The target was a Cucurbita protein annotated as DNA-directed RNA polymerases II and V subunit 8A-like. The site on it comprised strands bearing aromatic and other nonpolar side chains, the surrounding loops, and a helical stretch carrying an aspartate. The binder was a nanobody.

Target sequence: MVELLFDDIFKIERLNPDGKKFDKVTRIEAKSEKFDMFMHLDINTEIYNLKEGEKFSMALAPTLNLDGTPDTGYFLQGNRKSLADRYEYVMHGKLFRISESSGHGGKAEIDASFGGLLMMLKGDPSHCSKFELDQRLFLLIRKV

Starting nanobody: EVQLVESGGGLVQAGGSLRLSCVASGISVEYFEFAWYRQPPGNERDWVATIIKGRTAYADSVKGRFTVSRDNAKNTLYLQMNSLEPEDTATYYCWDQSFGIWGQGTLVTVSS

The predicted pose of the binder on its target:
């Protein structure tokens, strides 16, 4: 089984918290249940409807191959099972920033871009140890 | 490297039909978001349709007339255009959300 970079259930607390709205794209603000992470995530809500108060499972993975082998730049061809088969919404992107506050009680912030759609994930550094700067990753979502 | 190649454009009379193809390489049409856009002569690109994992959405101007579909074995997207109107005249582009890649486009001309 592939080892995930992150896996938790988020509850959507606000949509477009800054009041901005682009056609088809909504920024969601959500909080996770297991690791108490805070997240902003841009998503195409024209095609994947999410509402305040809803919960979703989100995984971040380094590969869609279930056996954990790296992707080779081709994202699944043929009739092979994929991690993506288990989710409803999938994006491919790149982690472009990892930052930490120094000192006791500091927070880590992980920023990734999925074709221009942004994720910011923030919380306890102990839950962010698997991330690497400039790594490619997949964001996978399904409603729960 | 991700590449998208559209084909199937041409001249058609109003009321007619065409099917456009977008062959993708380097990224799966089965799992990731793709869209069709069109650029009428002298105008900006307009969104036409989007598909991800079998979910589809359409611009109001094409609902009921256009259908997006895919063939996973050929890694190809299709845009079936029915009941074409002169206003549908445009260069049609396939777009990949993951990398922001556009195809080179295929011209559709609908004559009255």
């Amino acid at each position: 089984m592939v080892e995930l970079l992150f896996d938790d259930i988020f509850k959507i607390e606000r949509l477009n918290p800054d009041g901005k709205k682009f056609d088809k794209v909504t920024r969601i603000e959500a909080k996770s249940e297991k690791f108490d992470m805070f997240m902003h995530l841009d998503i195409n809500t024209e095609i994947y409807n999410l509402k305040e108060g809803e919960k979703f499972s989100m995984a971040l993975a380094p590969t869609l191959n279930l056996d954990g082998t790296p992707d080779t730049g081709y994202f699944l061809q043929g009739n092979r099972k994929s991690l993506a088969d288990r989710y409803e919404y999938v994006m491919h992107g790149k982690l472009f920033r990892i930052s930490e506050s120094s000192g006791h009680g500091g927070k880590a912030e992980i920023d990734a871009s999925f074709g221009g759609l942004l994720m910011m994930l923030k919380g306890d550094p102990s839950h962010c140890s698997k991330f690497e700067l400039d790594q490619r990753l997949f964001l996978l979502i399904r409603k729960v | 490297e991700v590449q998208l190649v559209e084909s199937g454009g041409g001249l058609v009379q109003a009321g007619g039909s065409l099917r456009l193809s977008c062959v993708a390489s380097g990224i799966s049409v089965e799992y990731f978001e793709f869209a069709w856009y069109r650029q009428p002569p002298g105008n900006e690109r307009d969104w036409v349709a989007t598909i991800i994992k079998g979910r589809t959405a359409y611009a109001d101007s094409v609902k009921g007339r256009f259908t997006v579909s895919r063939d996973n074995a050929k890694n190809t997207l299709y845009l079936q255009m029915n009941s074409l109107e002169p206003e549908d005249t445009a260069t049609y582009y396939c777009w990949d959300q993951s990398f922001g890649i556009w195809g080179q486009g295929t011209l559709v001309t609908v004559s009255s």

All structures and shifts in binding described here were computed from modelled interfaces, not measured. Numbering is sequential along each chain rather than by an antibody scheme, and residues belong to the nanobody unless assigned to the target.

## Mutant 1: Y31L

Y31L, in CDR1, made predicted binding far weaker than in the starting design. Tyr31 had rested against target Ser82, Ala84 and Asp85 and hydrogen-bonded to the aspartate. The mutant could not be placed reliably, so its contacts were unknown, but losing the ring and hydroxyl was a plausible cause.

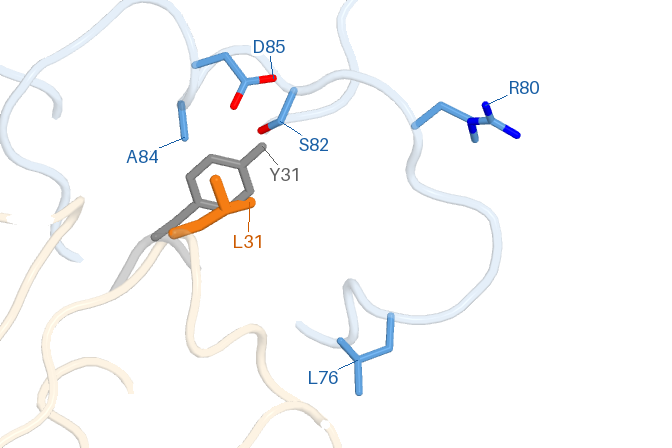
Y31L near target Leu76, Arg80, Ser82, Ala84 and Asp85, with the old side chain gray, the new one orange and target residues blue. Each close-up shows one of several predicted models, with close polar atoms joined by dashes; the text counts only contacts that most of the models share.

## Mutant 2: E33M and G100Q

Predicted binding was stronger with E33M in CDR1 and G100Q in CDR3. Where Glu33 had hydrogen-bonded to target Asn44, Met33 packed against target Asn44 and Tyr89. Gln100 reached target Gly115, where glycine had made no lasting contact, and Gln97 gained a hydrogen bond to that residue's backbone. Added packing at either position may have helped, and both changes were kept.

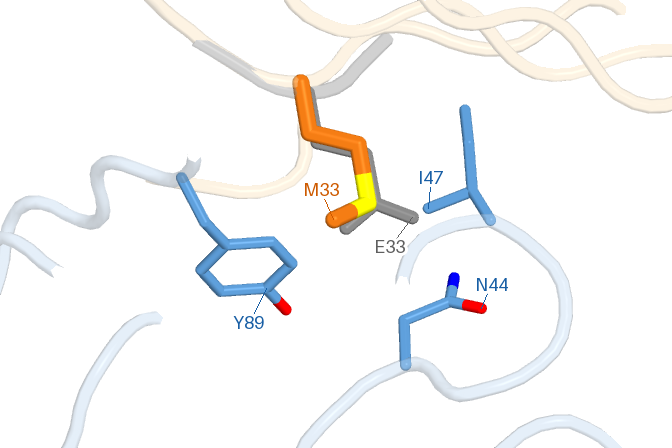
E33M beside target Asn44, Ile47 and Tyr89.

## Mutant 3: F99H

F99H, in CDR3, gave stronger predicted binding than the best design so far. Phe99 had simply leaned on target His92. Histidine preserved that packing and added a hydrogen bond, while Ser98 also settled against target His92. A ring with polar nitrogens apparently suited this partner, and the change was carried forward.

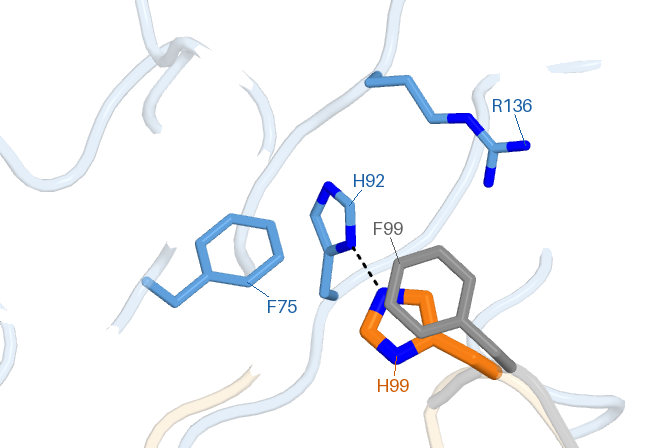
F99H with target Phe75, His92 and Arg136.

## Mutant 4: F32Y and I52V

Together, F32Y in CDR1 and I52V in CDR2 left predicted binding much weaker. Phe32 had nestled among target Leu64, Val90 and Phe138; tyrosine kept only the last and hydrogen-bonded to target Asp71. Val52, like isoleucine, touched target Ile47 and Tyr89. The nanobody shifted, separating Met33, Lys53 and Gln97 from target Asn44, Tyr87 and Leu117, respectively. A hydroxyl may have fitted the nonpolar cluster poorly, though the smaller valine could also have contributed.

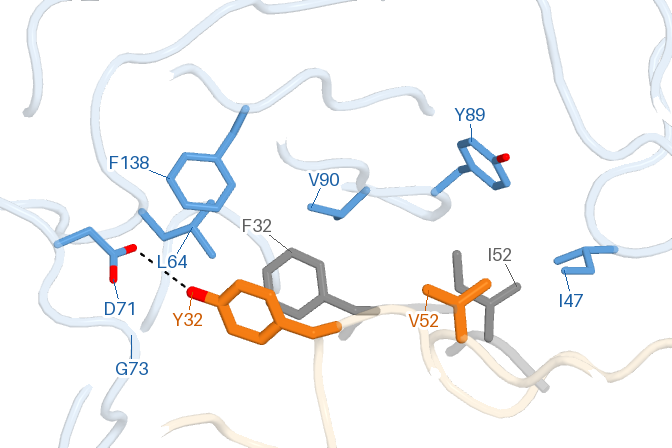
F32Y and I52V among target Ile47, Leu64, Asp71, Tyr89, Val90 and Phe138.

## Mutant 5: Y31Q and R55I

Pairing Y31Q with the CDR2 change R55I weakened predicted binding greatly. The changes removed the tyrosine ring from the target's helical stretch, along with an arginine that had lain against target Ile47 and Tyr48 and formed a salt bridge with target Glu88. No dependable arrangement emerged for the mutant, and either loss might have been responsible.

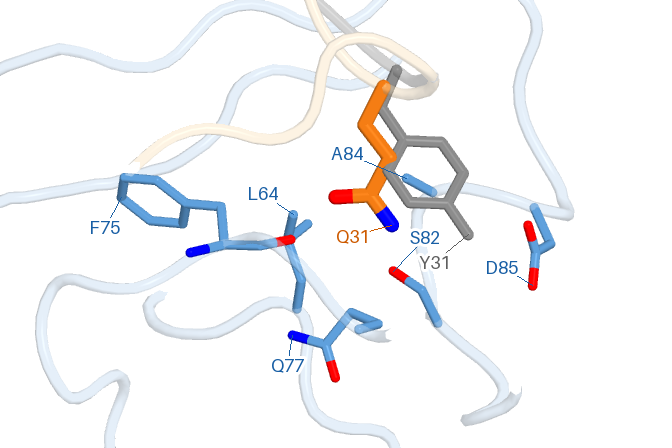
Y31Q laid onto the earlier design's pose, near target Phe75, Ser82, Ala84 and Asp85.

## Mutant 6: Q97L and S98A

The CDR3 changes Q97L and S98A produced far weaker predicted binding. Gln97 had hydrogen-bonded to the backbone of target Phe114 and Gly115, and Ser98 to that of target His92. In a shifted pose, Leu97 met target Ile47 and Tyr89, while Ala98 touched target Val90 and bonded backbone to backbone with target His92. New contacts formed elsewhere, but Tyr31 left target Ser82 and Ala84. The polar side chains had probably helped hold the loop in register.

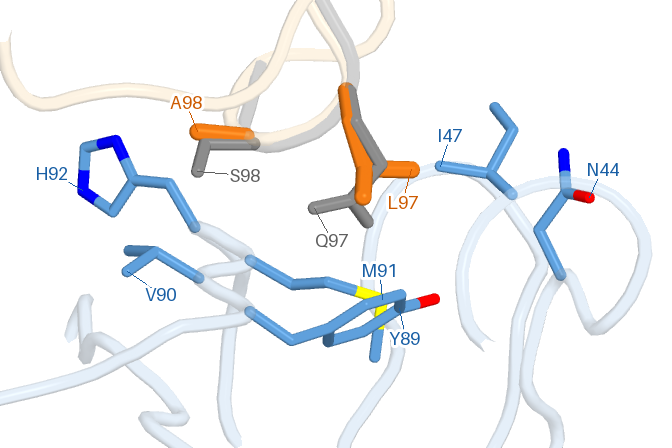
Q97L and S98A, with the old binder laid onto the new pose, near target Ile47, Tyr89, Val90 and His92.

## Mutant 7: R55H

With R55H, predicted binding was weaker. Histidine still touched target Ile47, but lost the packing against target Tyr48 and the salt bridge to target Glu88. Shorter and mostly uncharged, it presumably could not span the nonpolar patch and its acidic neighbour as arginine had.

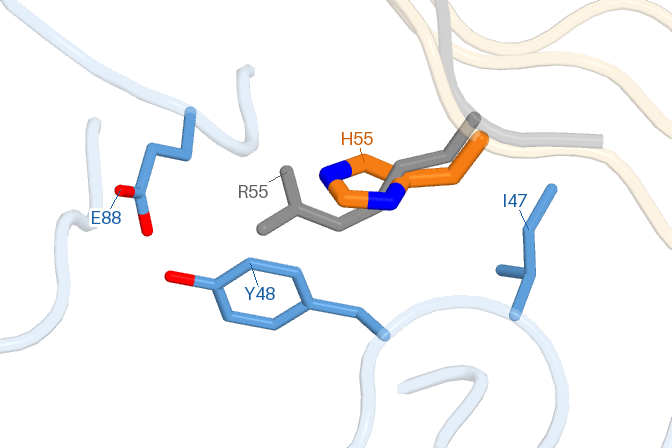
R55H beside target Ile47, Tyr48 and Glu88.

## Mutant 8: W95N and H99L

Combining W95N and H99L in CDR3 led to weaker predicted binding. Trp95 had only grazed target Asp23, and asparagine found no lasting partner. Leu99 stayed against target His92 but could not hydrogen-bond to it. That loss agreed with the earlier benefit of histidine, although removing the bulky tryptophan may have mattered too.

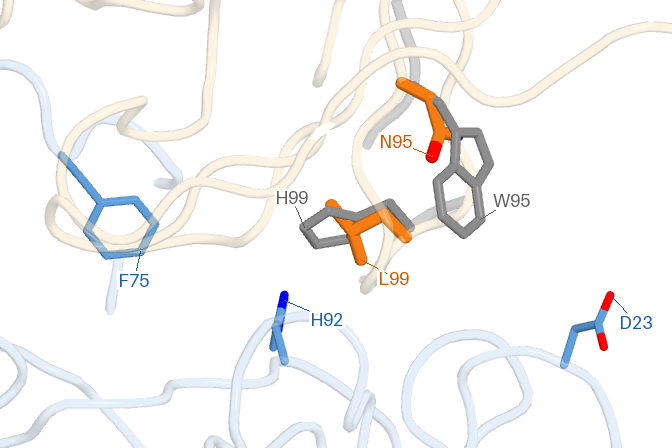
H99L and W95N with target Asp23, Phe75 and His92.

## Mutant 9: E30Y

E30Y, in CDR1, left predicted binding essentially unchanged. Glu30 had sat near the like charge of target Asp85, whereas tyrosine made no persistent contact. Relieving the apparent repulsion brought no evident benefit, and Glu30 stayed.

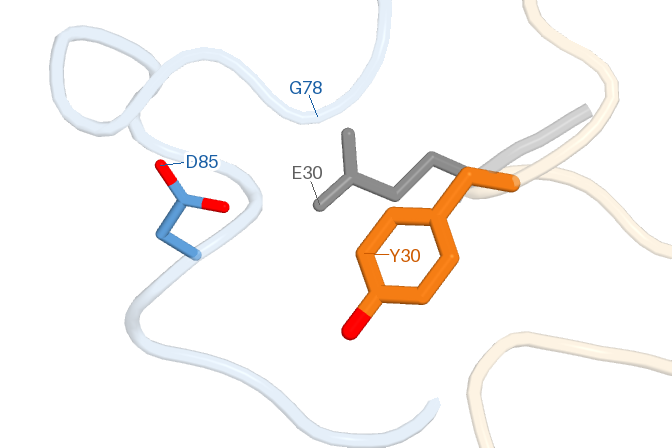
E30Y near target Gly78 and Asp85.

## Mutant 10: S28Y and A57V

Predicted binding held about level with S28Y in CDR1 and A57V in CDR2. Ser28 had touched target Phe75, and tyrosine met target Leu76 instead. Valine kept alanine's contact with target Ile47 and added target Glu46. The extra bulk seemed tolerated, but neither change was kept.

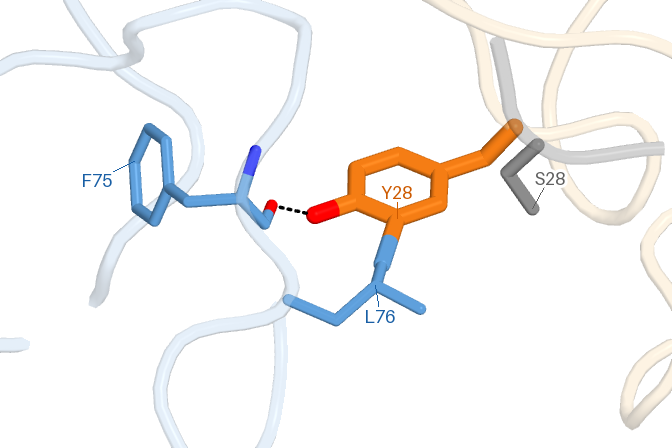
S28Y beside target Phe75 and Leu76.

## Mutant 11: S98D

S98D made no appreciable difference to predicted binding. Aspartate reproduced serine's packing and hydrogen bond at target His92, kept the main-chain bond to target Gly115, and also touched target Met91. Either small polar residue appeared able to do the job, and serine remained.

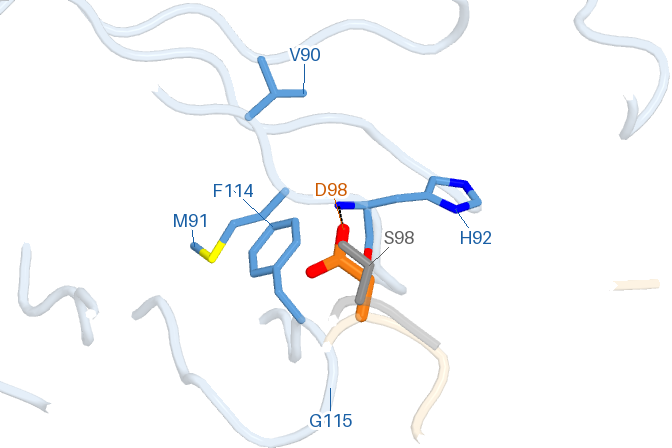
S98D with target Val90, Met91, His92, Phe114 and Gly115.

## Mutant 12: A57G

After A57G, predicted binding was far weaker. Alanine's methyl group had rested on target Ile47; glycine scarcely reached it, and Arg55 lost its hold there as well. These losses seemed small for so large an effect, so glycine's flexibility may also have loosened CDR2.

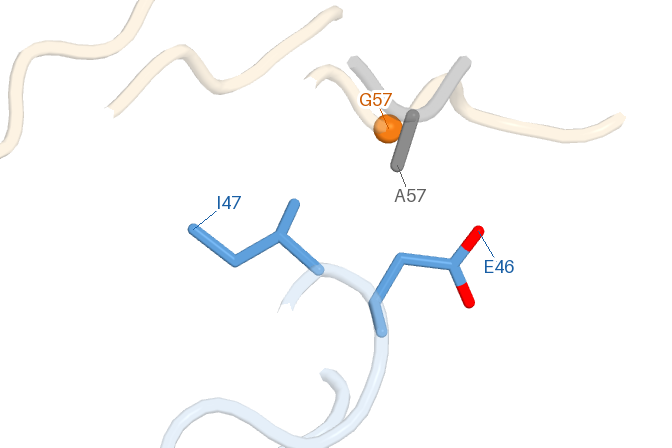
A57G beside target Glu46 and Ile47.

## Mutant 13: K53G

K53G, in CDR2, weakened predicted binding sharply. Lys53 had hydrogen-bonded to the backbone of target Ala84 and Tyr87 and lain against target Glu88, while glycine maintained no contact. An amino group on a long chain suits backbone carbonyls, and its removal probably cost the loop an anchor.

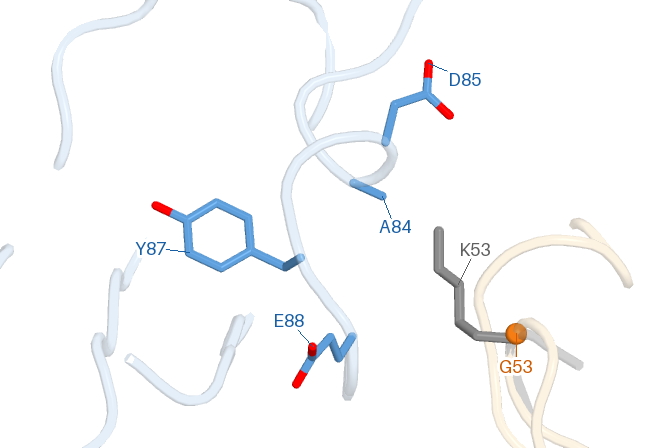
K53G with target Ala84, Asp85, Tyr87 and Glu88.

## Mutant 14: R55K and A57P

The mutant carrying R55K and A57P showed much weaker predicted binding. Arg55 and Ala57 had both covered target Ile47, with arginine extending to target Tyr48 and Glu88. The new complex was too uncertain for contacts to be assigned. Lysine kept the charge but not arginine's flat bonding group, and proline may have distorted the backbone; the two effects could not be separated.

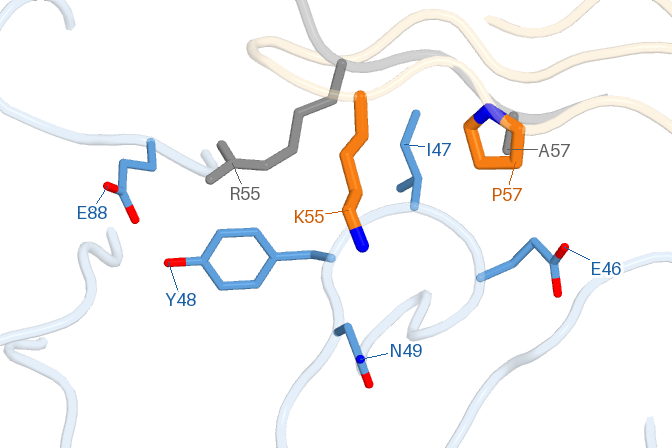
R55K and A57P laid onto the earlier design's pose, near target Glu46, Ile47, Tyr48 and Glu88.

## Mutant 15: S28L and I52L

S28L and I52L made predicted binding stronger than in the best design so far. Leu28 gave up serine's contact with target Phe75, Leu52 met target Ile47 and Tyr89 as isoleucine had, and Ala57 drew away from target Ile47. The contacts did not explain the gain, though leucine's different branching might have fitted better at position 52. Both changes were carried forward.

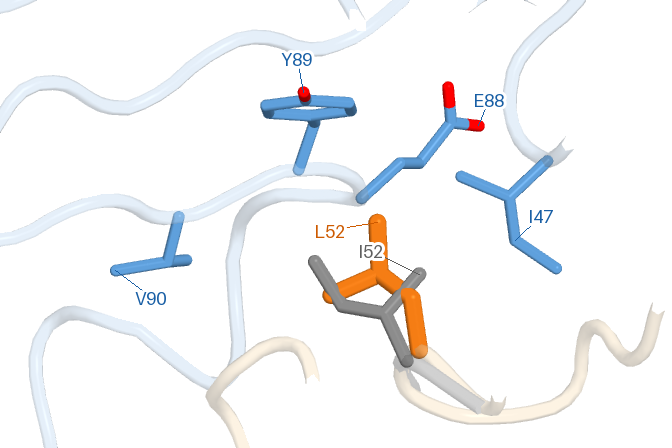
I52L among target Ile47, Glu88, Tyr89 and Val90.

## Mutant 16: Q97T and H99T

Predicted binding became far weaker with Q97T and H99T. Gln97 had hydrogen-bonded to the backbone of target Phe114 and touched target Leu117; Thr97 made only a main-chain bond to target Gly115. Thr99 lost target His92 altogether, and a new contact between nanobody Asn75 and target Phe75 did not compensate. Although polar, threonine was probably too short at one or both positions.

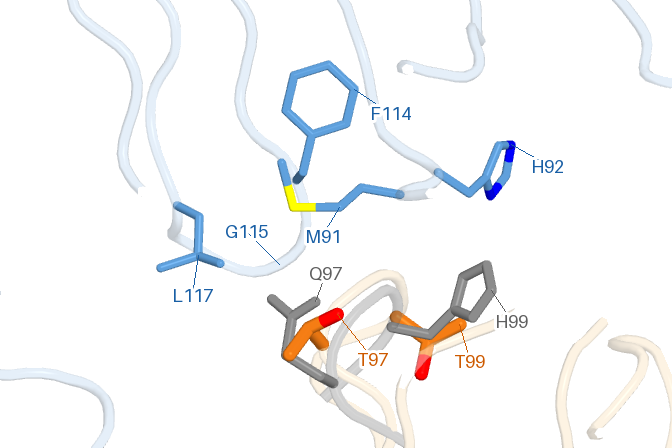
Q97T and H99T with target Met91, His92, Phe114, Gly115 and Leu117.

## Mutant 17: S98D

S98D, now made alongside Leu28 and Leu52, again left predicted binding about the same. Aspartate preserved serine's bonds to target His92 and Gly115 and added packing against target Met91, which Phe32 relinquished. Gln97 picked up a bond to the backbone of target Gly115. The exchanges appeared to balance, and the change was not adopted.

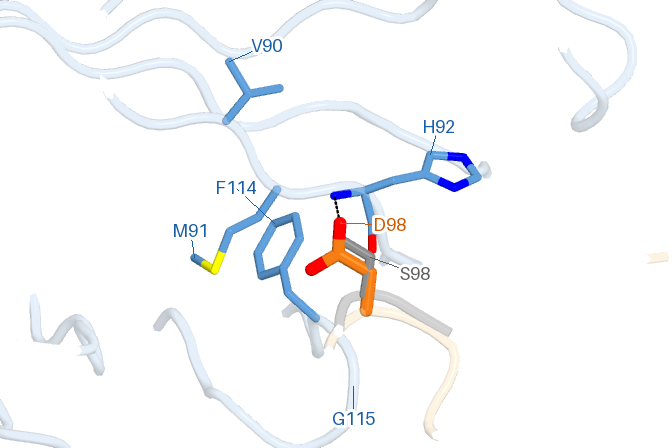
S98D among target Val90, Met91, His92, Phe114 and Gly115.

## The resulting design

The best design overall was mutant 15, carrying S28L, E33M, I52L, F99H and G100Q. Its predicted binding was far stronger than that of the starting nanobody, and its interface was modelled with confidence.

Final nanobody: EVQLVESGGGLVQAGGSLRLSCVASGILVEYFMFAWYRQPPGNERDWVATILKGRTAYADSVKGRFTVSRDNAKNTLYLQMNSLEPEDTATYYCWDQSHQIWGQGTLVTVSS

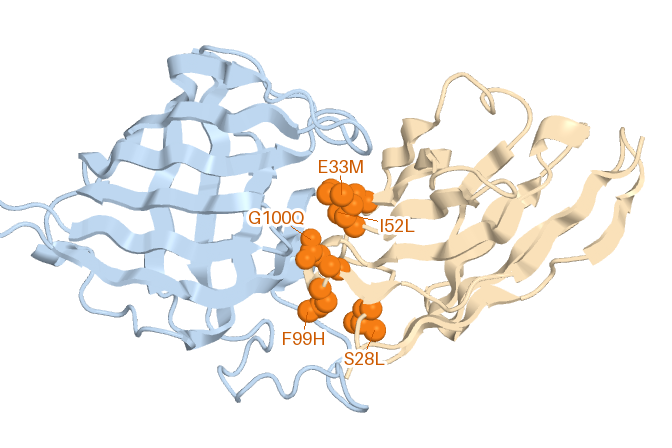
The whole final complex, with the target pale blue, the nanobody pale orange and side chains that differ from the start as orange spheres.

## What the predictions favored

The predictions favored nonpolar packing bordered by hydrogen bonds to the target's backbone. Phe32 lay among target Leu64, Val90, Met91 and Phe138, while Met33 and Leu52 shared target Tyr89. The helical stretch and its adjoining loop suited the ring and hydroxyl of Tyr31 and a long donor, Lys53. Around target Ile47, the preference was for arginine at 55 and a small nonpolar side chain at 57.

In CDR3, the favored residues were polar ones of suitable reach: glutamine at 97 and 100 for the backbone of target Phe114 and Gly115, and serine or aspartate at 98 and histidine at 99 for target His92. Met33 and Gln100 were supported only as a pair, as were Leu28 and Leu52.

The predictions argued against leucine at 31, histidine at 55 and glycine at 53 or 57. On the less direct evidence of paired changes, they also discouraged a hydroxyl at 32, proline at 57, and leucine or threonine at 97 and 99.